# A minibinder against a Bacteroidota nucleotidyltransferase domain

The surface covered by this binder is largely helical, with two neighbouring tryptophans bordered by charged side chains, a short strand and loops. It belongs to a polymerase beta nucleotidyltransferase domain-containing protein from Bacteroidota.

Target sequence: MSIAISKYKKRLDAIFRRHKVQRAYLFGSSLRKDFNKNSDLDFLIKFHDSLKDPVEKGEMWWNLHDSLRDLFRREVDLITENSLKNPYFIEELEENKKLIYGS

The 92-residue starting design met this surface with its first two helices and the loop between them.

Starting sequence: NSLEKGLSPEEERQAAIVRSFINNIPDDSEAVQIFAAIVALKASDRVVEIAIELAKEKLKEVKDPEKRAMLKFLIKLLEEIRKEKEEAKANQ

A model of the two together, with the target as the first chain:
């Protein structure tokens, strides 16, 4: 992987924990061999089930995106598992994602 | 996009968040409604204009019927927010 997650591990884990993330994956261009300093980072996340209020979840999504962009200093795409409905995209993600936080 | 020129640092952050949501719009009308509500609370008038433009541009390239429907719904909600913000300015 061209991005050194181990370099950012401590800070990234703190960010995910602070925003009530249960698990997170990298996917898409983040995992490609041609990944470079100009590539976007693509995150797929699931919030903890305890975060049930939709408005609070939306605010966490907004703040998490902001925090990830600040940490990595690049464009970030942030998708939640429960927003996925397209079976072709879901199948592609299952084959092309890497768990980086939680379970 | 000429609308993104001259943005403050905070507006640049807001625009980036909005772009990410639009580029990955969920097939979930509740999520879209919540996002629009957060835009209304947090985003500047210029960022609302940017959001409308980005959603319209994304709609030109998306073929998935469910995502197209969510983009159209988002545009409607954002245009309502723009109108409300314009009315609020008129009352200042």
């Amino acid at each position: 992987m061209s991005i050194a997650i181990s370099k950012y591990k401590k800070r990234l884990d703190a960010i995910f924990r602070r925003h009530k993330v249960q698990r997170a994956y990298l996917f898409g261009s983040s995992l490609r061999k041609d990944f470079n300093k100009n590539s976007d980072l693509d995150f797929l996340i699931k919030f903890h089930d305890s975060l049930k209020d939709p408005v609070e979840k939306g605010e966490m999504w907004w703040n998490l995106h902001d925090s990830l962009r600040d940490l990595f200093r690049r464009e970030v795409d942030l998708i939640t598992e429960n927003s996925l409905k397209n079976p072709y995209f879901i199948e592609e993600l299952e084959e092309n994602k890497k768990l980086i936080y939680g379970s | 996009n000429s609308l993104e020129k001259g943005l403050s640092p905070e507006e640049e952050r807001q625009a980036a968040i909005v772009r990410s949501f639009i580029n990955n719009i969920p097939d979930d009308s509740e999520a879209v409604q919540i996002f629009a509500a957060i835009v209304a609370l947090k985003a500047s008038d210029r960022v609302v204009e940017i959001a409308i433009e980005l959603a319209k541009e994304k709609l030109k390239e998306v073929k998935d019927p469910e995502k197209r429907a969510m983009l159209k719904f988002l545009i409607k909600l954002l245009e309502e927010i723009r109108k409300e913000k314009e009315e609020a300015k008129a009352n200042q």

All structures and outcomes here come from computed predictions, not from measurements. Each trial edited the best design so far, and residues belong to the binder unless marked as the target's.

## The first helix and the target's strand

Trial 1 combined S20V and D28L. S20, in the first helix, hydrogen-bonded to target H65, D77 and the V76 backbone, while D28, in the loop, grazed target N82. The predicted interface after these edits was far less stable. No reliable binding pose emerged. Valine lacks serine's hydroxyl, a plausible cause, although D28L may have contributed.

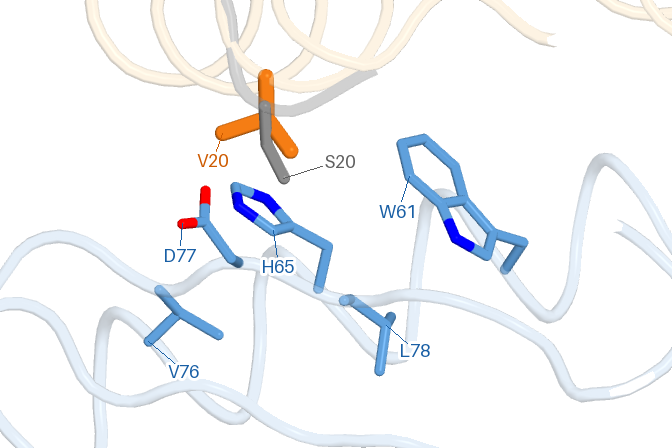
S20V beside target H65, V76 and D77, with the old side chain gray, the new one orange and target residues blue. Only one of the repeated predictions is pictured each time, with dashes for its possible hydrogen bonds; the discussion ignores those that don't recur across predictions.

Trial 2 paired I17F with S20K. I17 lay against target W61, W62, H65 and D66, a turn away from the hydrogen bonds of S20. The result was modelled as a far looser binder than the starting design, with no dependable placement. Both side chains grew, suggesting crowding.

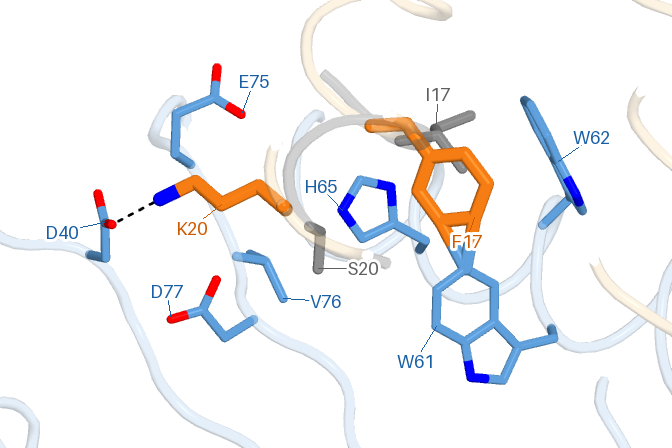
S20K and I17F near target W61, W62, H65 and D77.

## The helix-to-helix contacts

Trial 3 made I34L and V39A in the second helix, where I34 touched target P54 and V39 touched target W62. For predicted binding, the pair was harmful. Both contacts persisted, and R13 gained a salt bridge to target D70, so the contacts did not explain the loss.

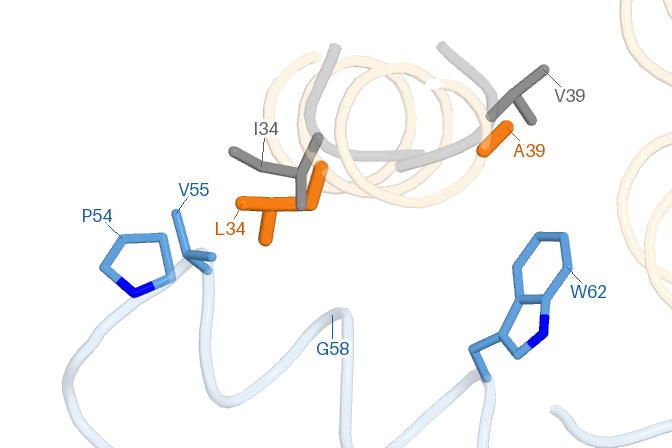
I34L and V39A with target P54, V55, G58 and W62.

Trial 4 made R13N in the first helix, replacing an arginine that only brushed target D66. Relative to the starting design, the edit made the computed interaction stronger, and it was carried forward. N13 hydrogen-bonded to target R69, although N24 and D27 lost packing against target D77 and K85, respectively. A short, neutral amide probably suited the neighbourhood of a target arginine better than another positive charge did.

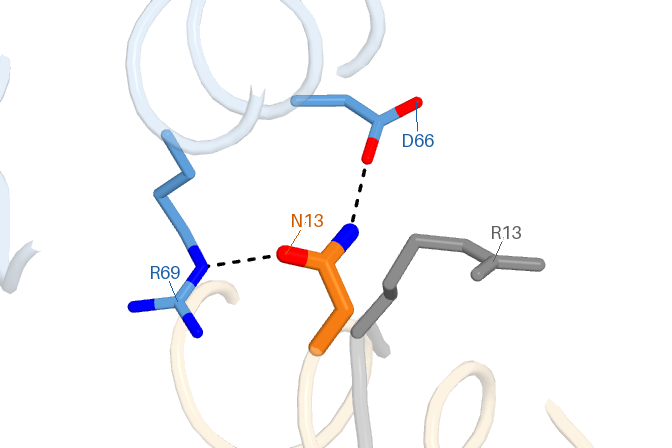
R13N beside target D66 and R69.

Trial 5 combined I38G and K42M in the second helix. I38 rested on target G58, E59 and W62, while K42 touched target W62 and hydrogen-bonded to target N63. The edits greatly increased predicted affinity, and both were kept. G38 scarcely reached the target, and M42 lay against target W62. D28 gained packing on target S83 and K85 and a salt bridge to the latter, while A16 lost contact with target R69, and S20 with target H65. Removing bulk may have let the binder settle differently, and methionine suits an aromatic face, but neither edit was tested alone.

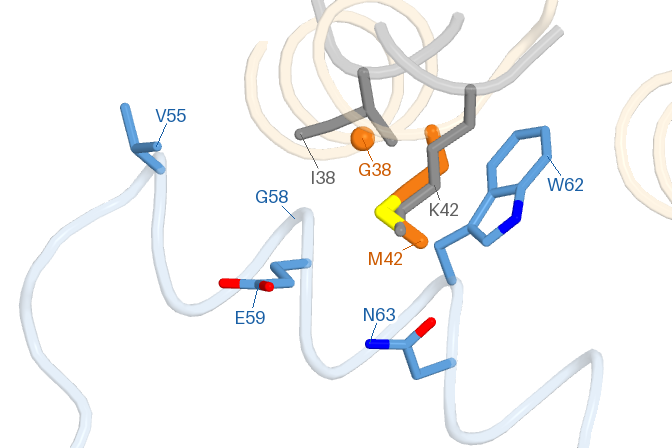
I38G and K42M with target G58, E59, W62 and N63.

## The middle of the first helix

Trial 6 made I17K and S20N. I17 still sat against target W61, W62, H65 and D66, and S20 bonded to target D77 and the V76 backbone. The modelled interface was much less stable afterwards, with no trustworthy pose. Burying a charge beside tryptophans is costly, and asparagine may have been too large for the serine's place.

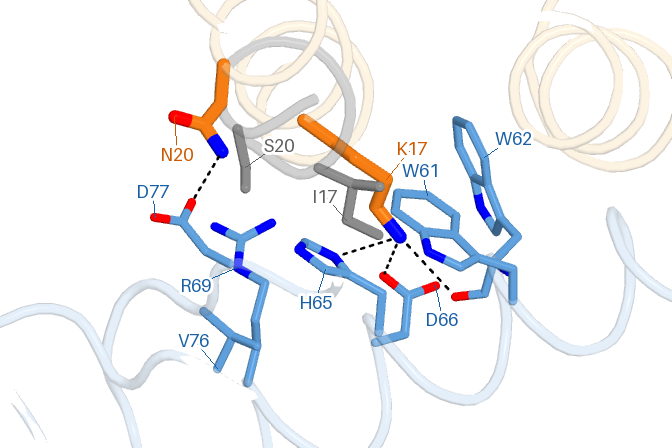
I17K and S20N among target W61, W62, H65, V76 and D77.

Trial 7 tested I17F alone, at the same contact with the target's tryptophans. The variant was predicted to bind far more loosely than the best design so far. F17 touched target W61, W62 and H65 but no longer D66. Despite some new contacts elsewhere, F35 lost target W61 and D28 lost its salt bridge. The larger ring apparently disturbed the surrounding fit, so hydrophobicity alone was not enough.

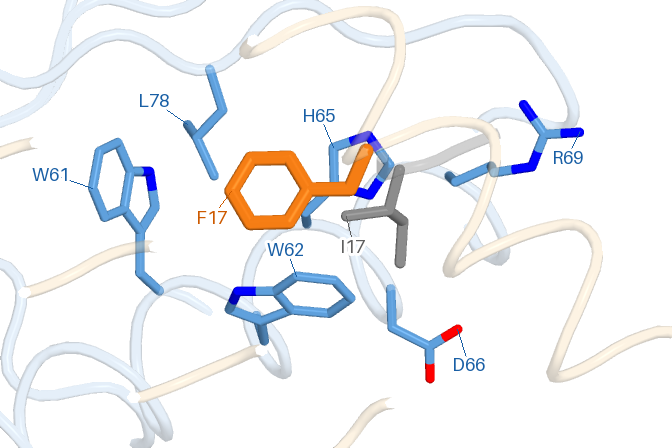
I17F with target W61, W62, H65 and D66.

## The connecting loop and the tryptophan patch

Trial 8 made D27T in the loop, where aspartate leaned on target K85. For binding, the edit was predicted to be harmful. Threonine hardly reached that lysine, and losing a negative charge near it may also have mattered.

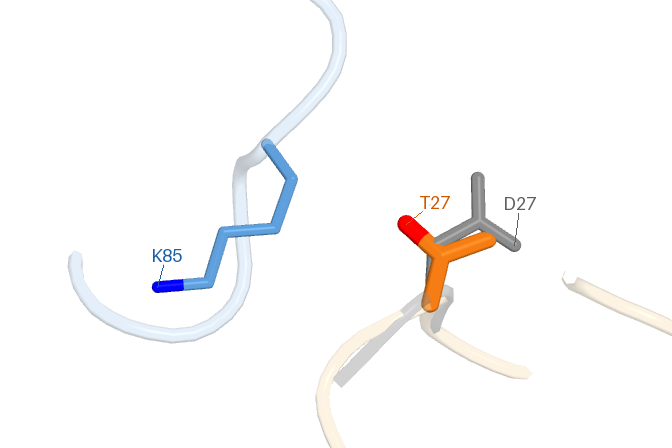
D27T beside target K85.

Trial 9 made Q14Y, replacing a first-helix glutamine that rested on target W62. Relative to the best design so far, the computed interaction became far weaker. The binder could not be placed with confidence, perhaps because a rigid ring did not fit where flexible glutamine had.

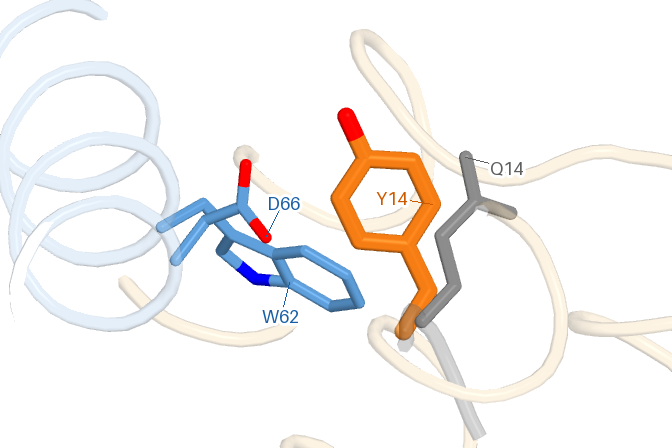
Q14Y near target W62 and D66.

Trial 10 combined I17N, at the tryptophan contact, with I34S, where isoleucine touched target P54 and K57. The edits sharply decreased expected affinity. N17 hydrogen-bonded to target H65 and the W62 backbone, and S34 to the target's P54 backbone. However, these positions lost their packing on target W61, D66 and K57, and D28 lost its contacts. New hydrogen bonds apparently could not repay the loss of nonpolar packing.

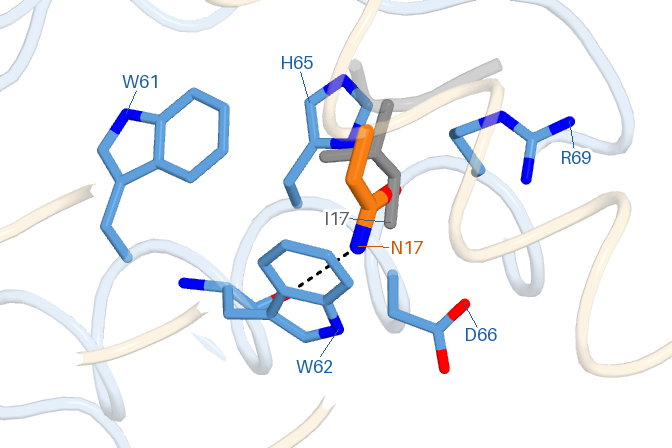
I17N with target W61, W62, H65 and D66.

Trial 11 paired S20E with M42R. S20 bonded to the target's strand, and M42 lay on target W62. The predicted interface became far less stable, and no convincing pose was found. Glutamate could have been crowded or repelled by target D77, while arginine put a charge back beside the tryptophan.

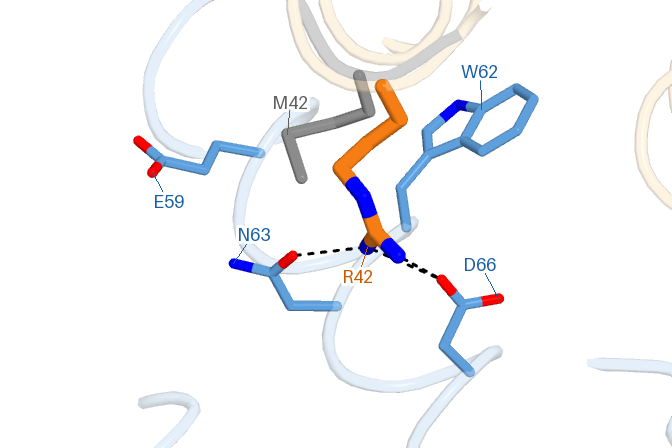
M42R near target E59, W62, N63 and D66.

## The rim of the interface

Trial 12 made N13H and A31T. N13 hydrogen-bonded to target R69, and A31, in the second helix, skimmed target S83. The result was modelled as a much looser binder, with its placement uncertain. Histidine may have missed the amide's bonding geometry, or threonine may have needed too much room.

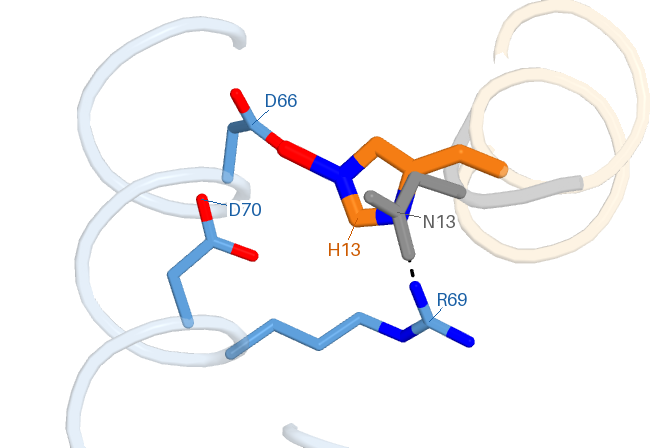
N13H beside target D66, R69 and D70.

Trial 13 combined D27H and V39E. D27 touched target K85, while V39 by then only grazed target W62. For predicted binding, the pair was very harmful, leaving no reliable pose. Removing a negative charge near the lysine or adding one near the tryptophan could each have been responsible.

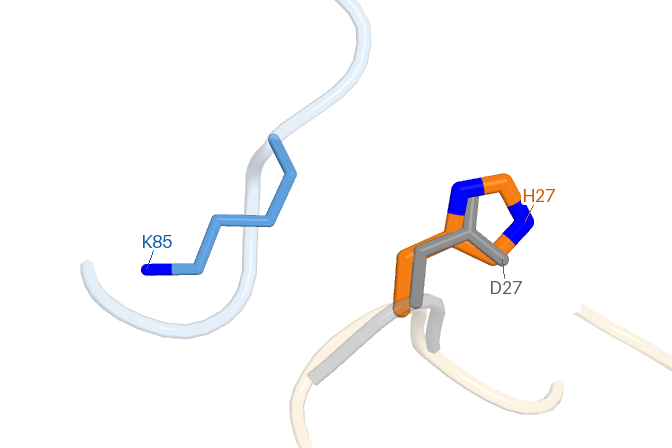
D27H beside target K85, with the variant laid onto the earlier design's pose.

Trial 14 made N24Y in the first helix, where asparagine hydrogen-bonded to target D77. The edit made the modelled interaction far weaker. Tyrosine rested against the aspartate without that bond, suggesting that the carboxylate was better served by a compact hydrogen-bond donor.

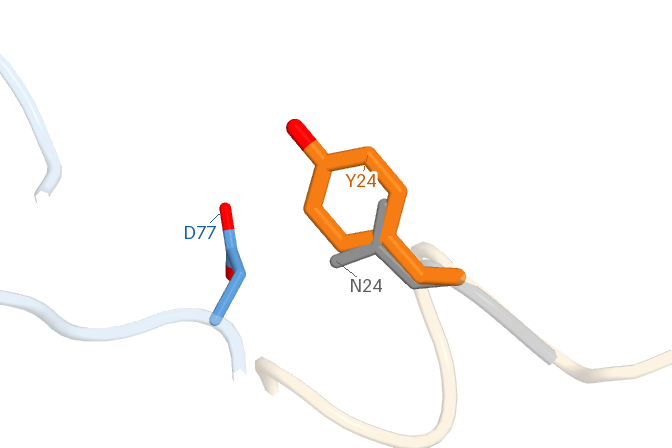
N24Y beside target D77.

## Outlying positions and the loop

Trial 15 made Q33K in the second helix and K72E in the fourth, where neither original residue steadily touched the target. The edits increased predicted affinity, and both were carried forward. The new residues made no lasting contact either, so the contacts left the gain unexplained.

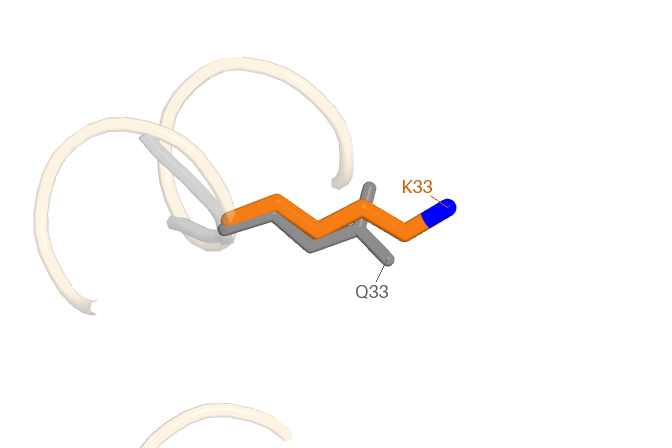
Q33K, with no target residue close enough to be drawn.

Trial 16 paired A15V with D27F. A15, in the first helix, had no regular target partner, and D27 lay against target K85. The computed interface afterwards was much less stable. V15 stayed out of contact and F27 still touched the lysine, but D28 lost its salt bridge. A less acidic loop may have held that lysine less well, though A15V could have shared the blame.

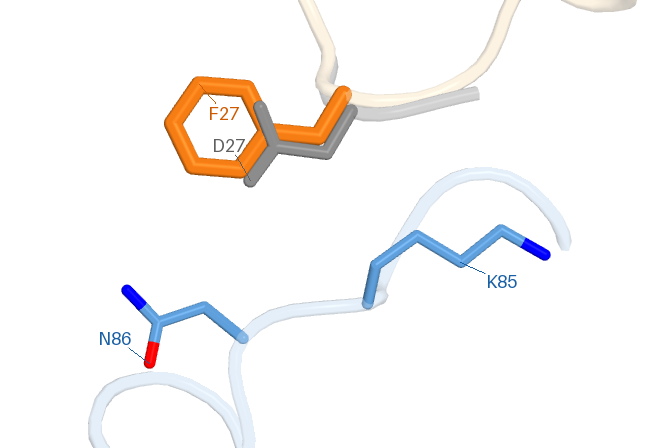
D27F with target K85 and N86.

Trial 17 tested P26A, at a loop proline touching target S83. The variant was expected to bind more loosely than the best design so far. Alanine preserved the contact, so the cost may have come from losing proline's restraint on the backbone.

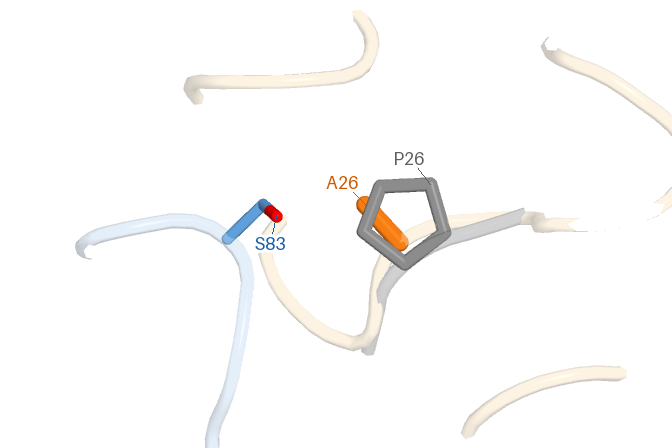
P26A beside target S83.

## Along the target's tryptophan-bearing helix

Trial 18 combined N13R and M42H. N13 by then hydrogen-bonded to target D66 and R69, and M42 rested on target W62. For binding, the pair was predicted to be very harmful. R13 formed salt bridges with target D66 and D70 but approached the like charge of target R73. H42 kept the tryptophan contact, while P26 lost target S83. Repulsion or histidine's greater polarity may have outweighed the new bridges.

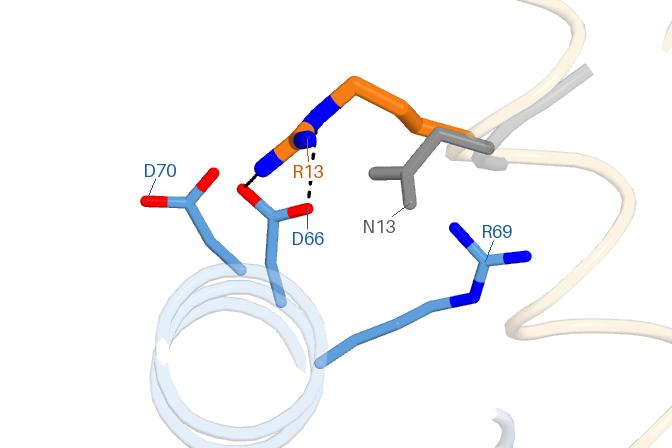
N13R with target D66, R69 and D70.

## The whole interface

The overall best design came from trial 15 and carried R13N, Q33K, I38G, K42M and K72E. Its interface was confidently modelled, and it was predicted to bind far better than the start.

Final sequence: NSLEKGLSPEEENQAAIVRSFINNIPDDSEAVKIFAAGVALMASDRVVEIAIELAKEKLKEVKDPEKRAMLEFLIKLLEEIRKEKEEAKANQ

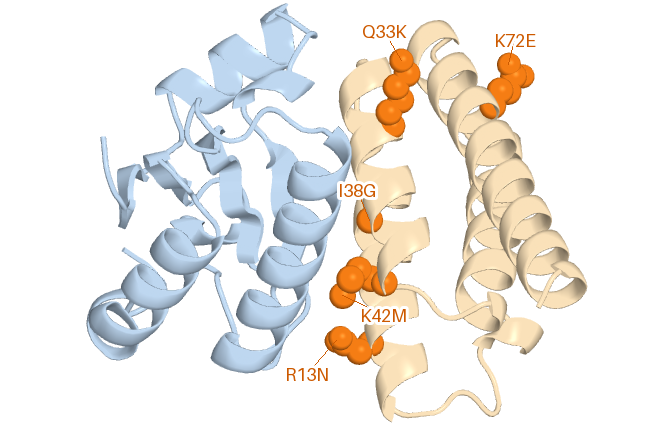
The final complex, with the target pale blue, the binder pale orange and side chains that differ from the start as orange spheres.

The predictions favored closely fitted packing on the target's tryptophans: I17 against both, F21 and F35 on target W61, and Q14, V18 and M42 on target W62. Glycine at 38 and methionine at 42 were favored as a pair, and nonpolar I34 covered target P54 and K57.

Around this core, they favored short polar side chains: N13 for target D66 and R69, and S20 and N24 for the target's strand. The preferred loop kept P26 against target S83 and acidic D27 and D28 beside target K85. The predictions argued against aromatic rings in place of Q14, I17 or N24. Less directly, since the edits came in pairs, they also disfavored replacing S20 or trading nonpolar packing for polar or charged groups.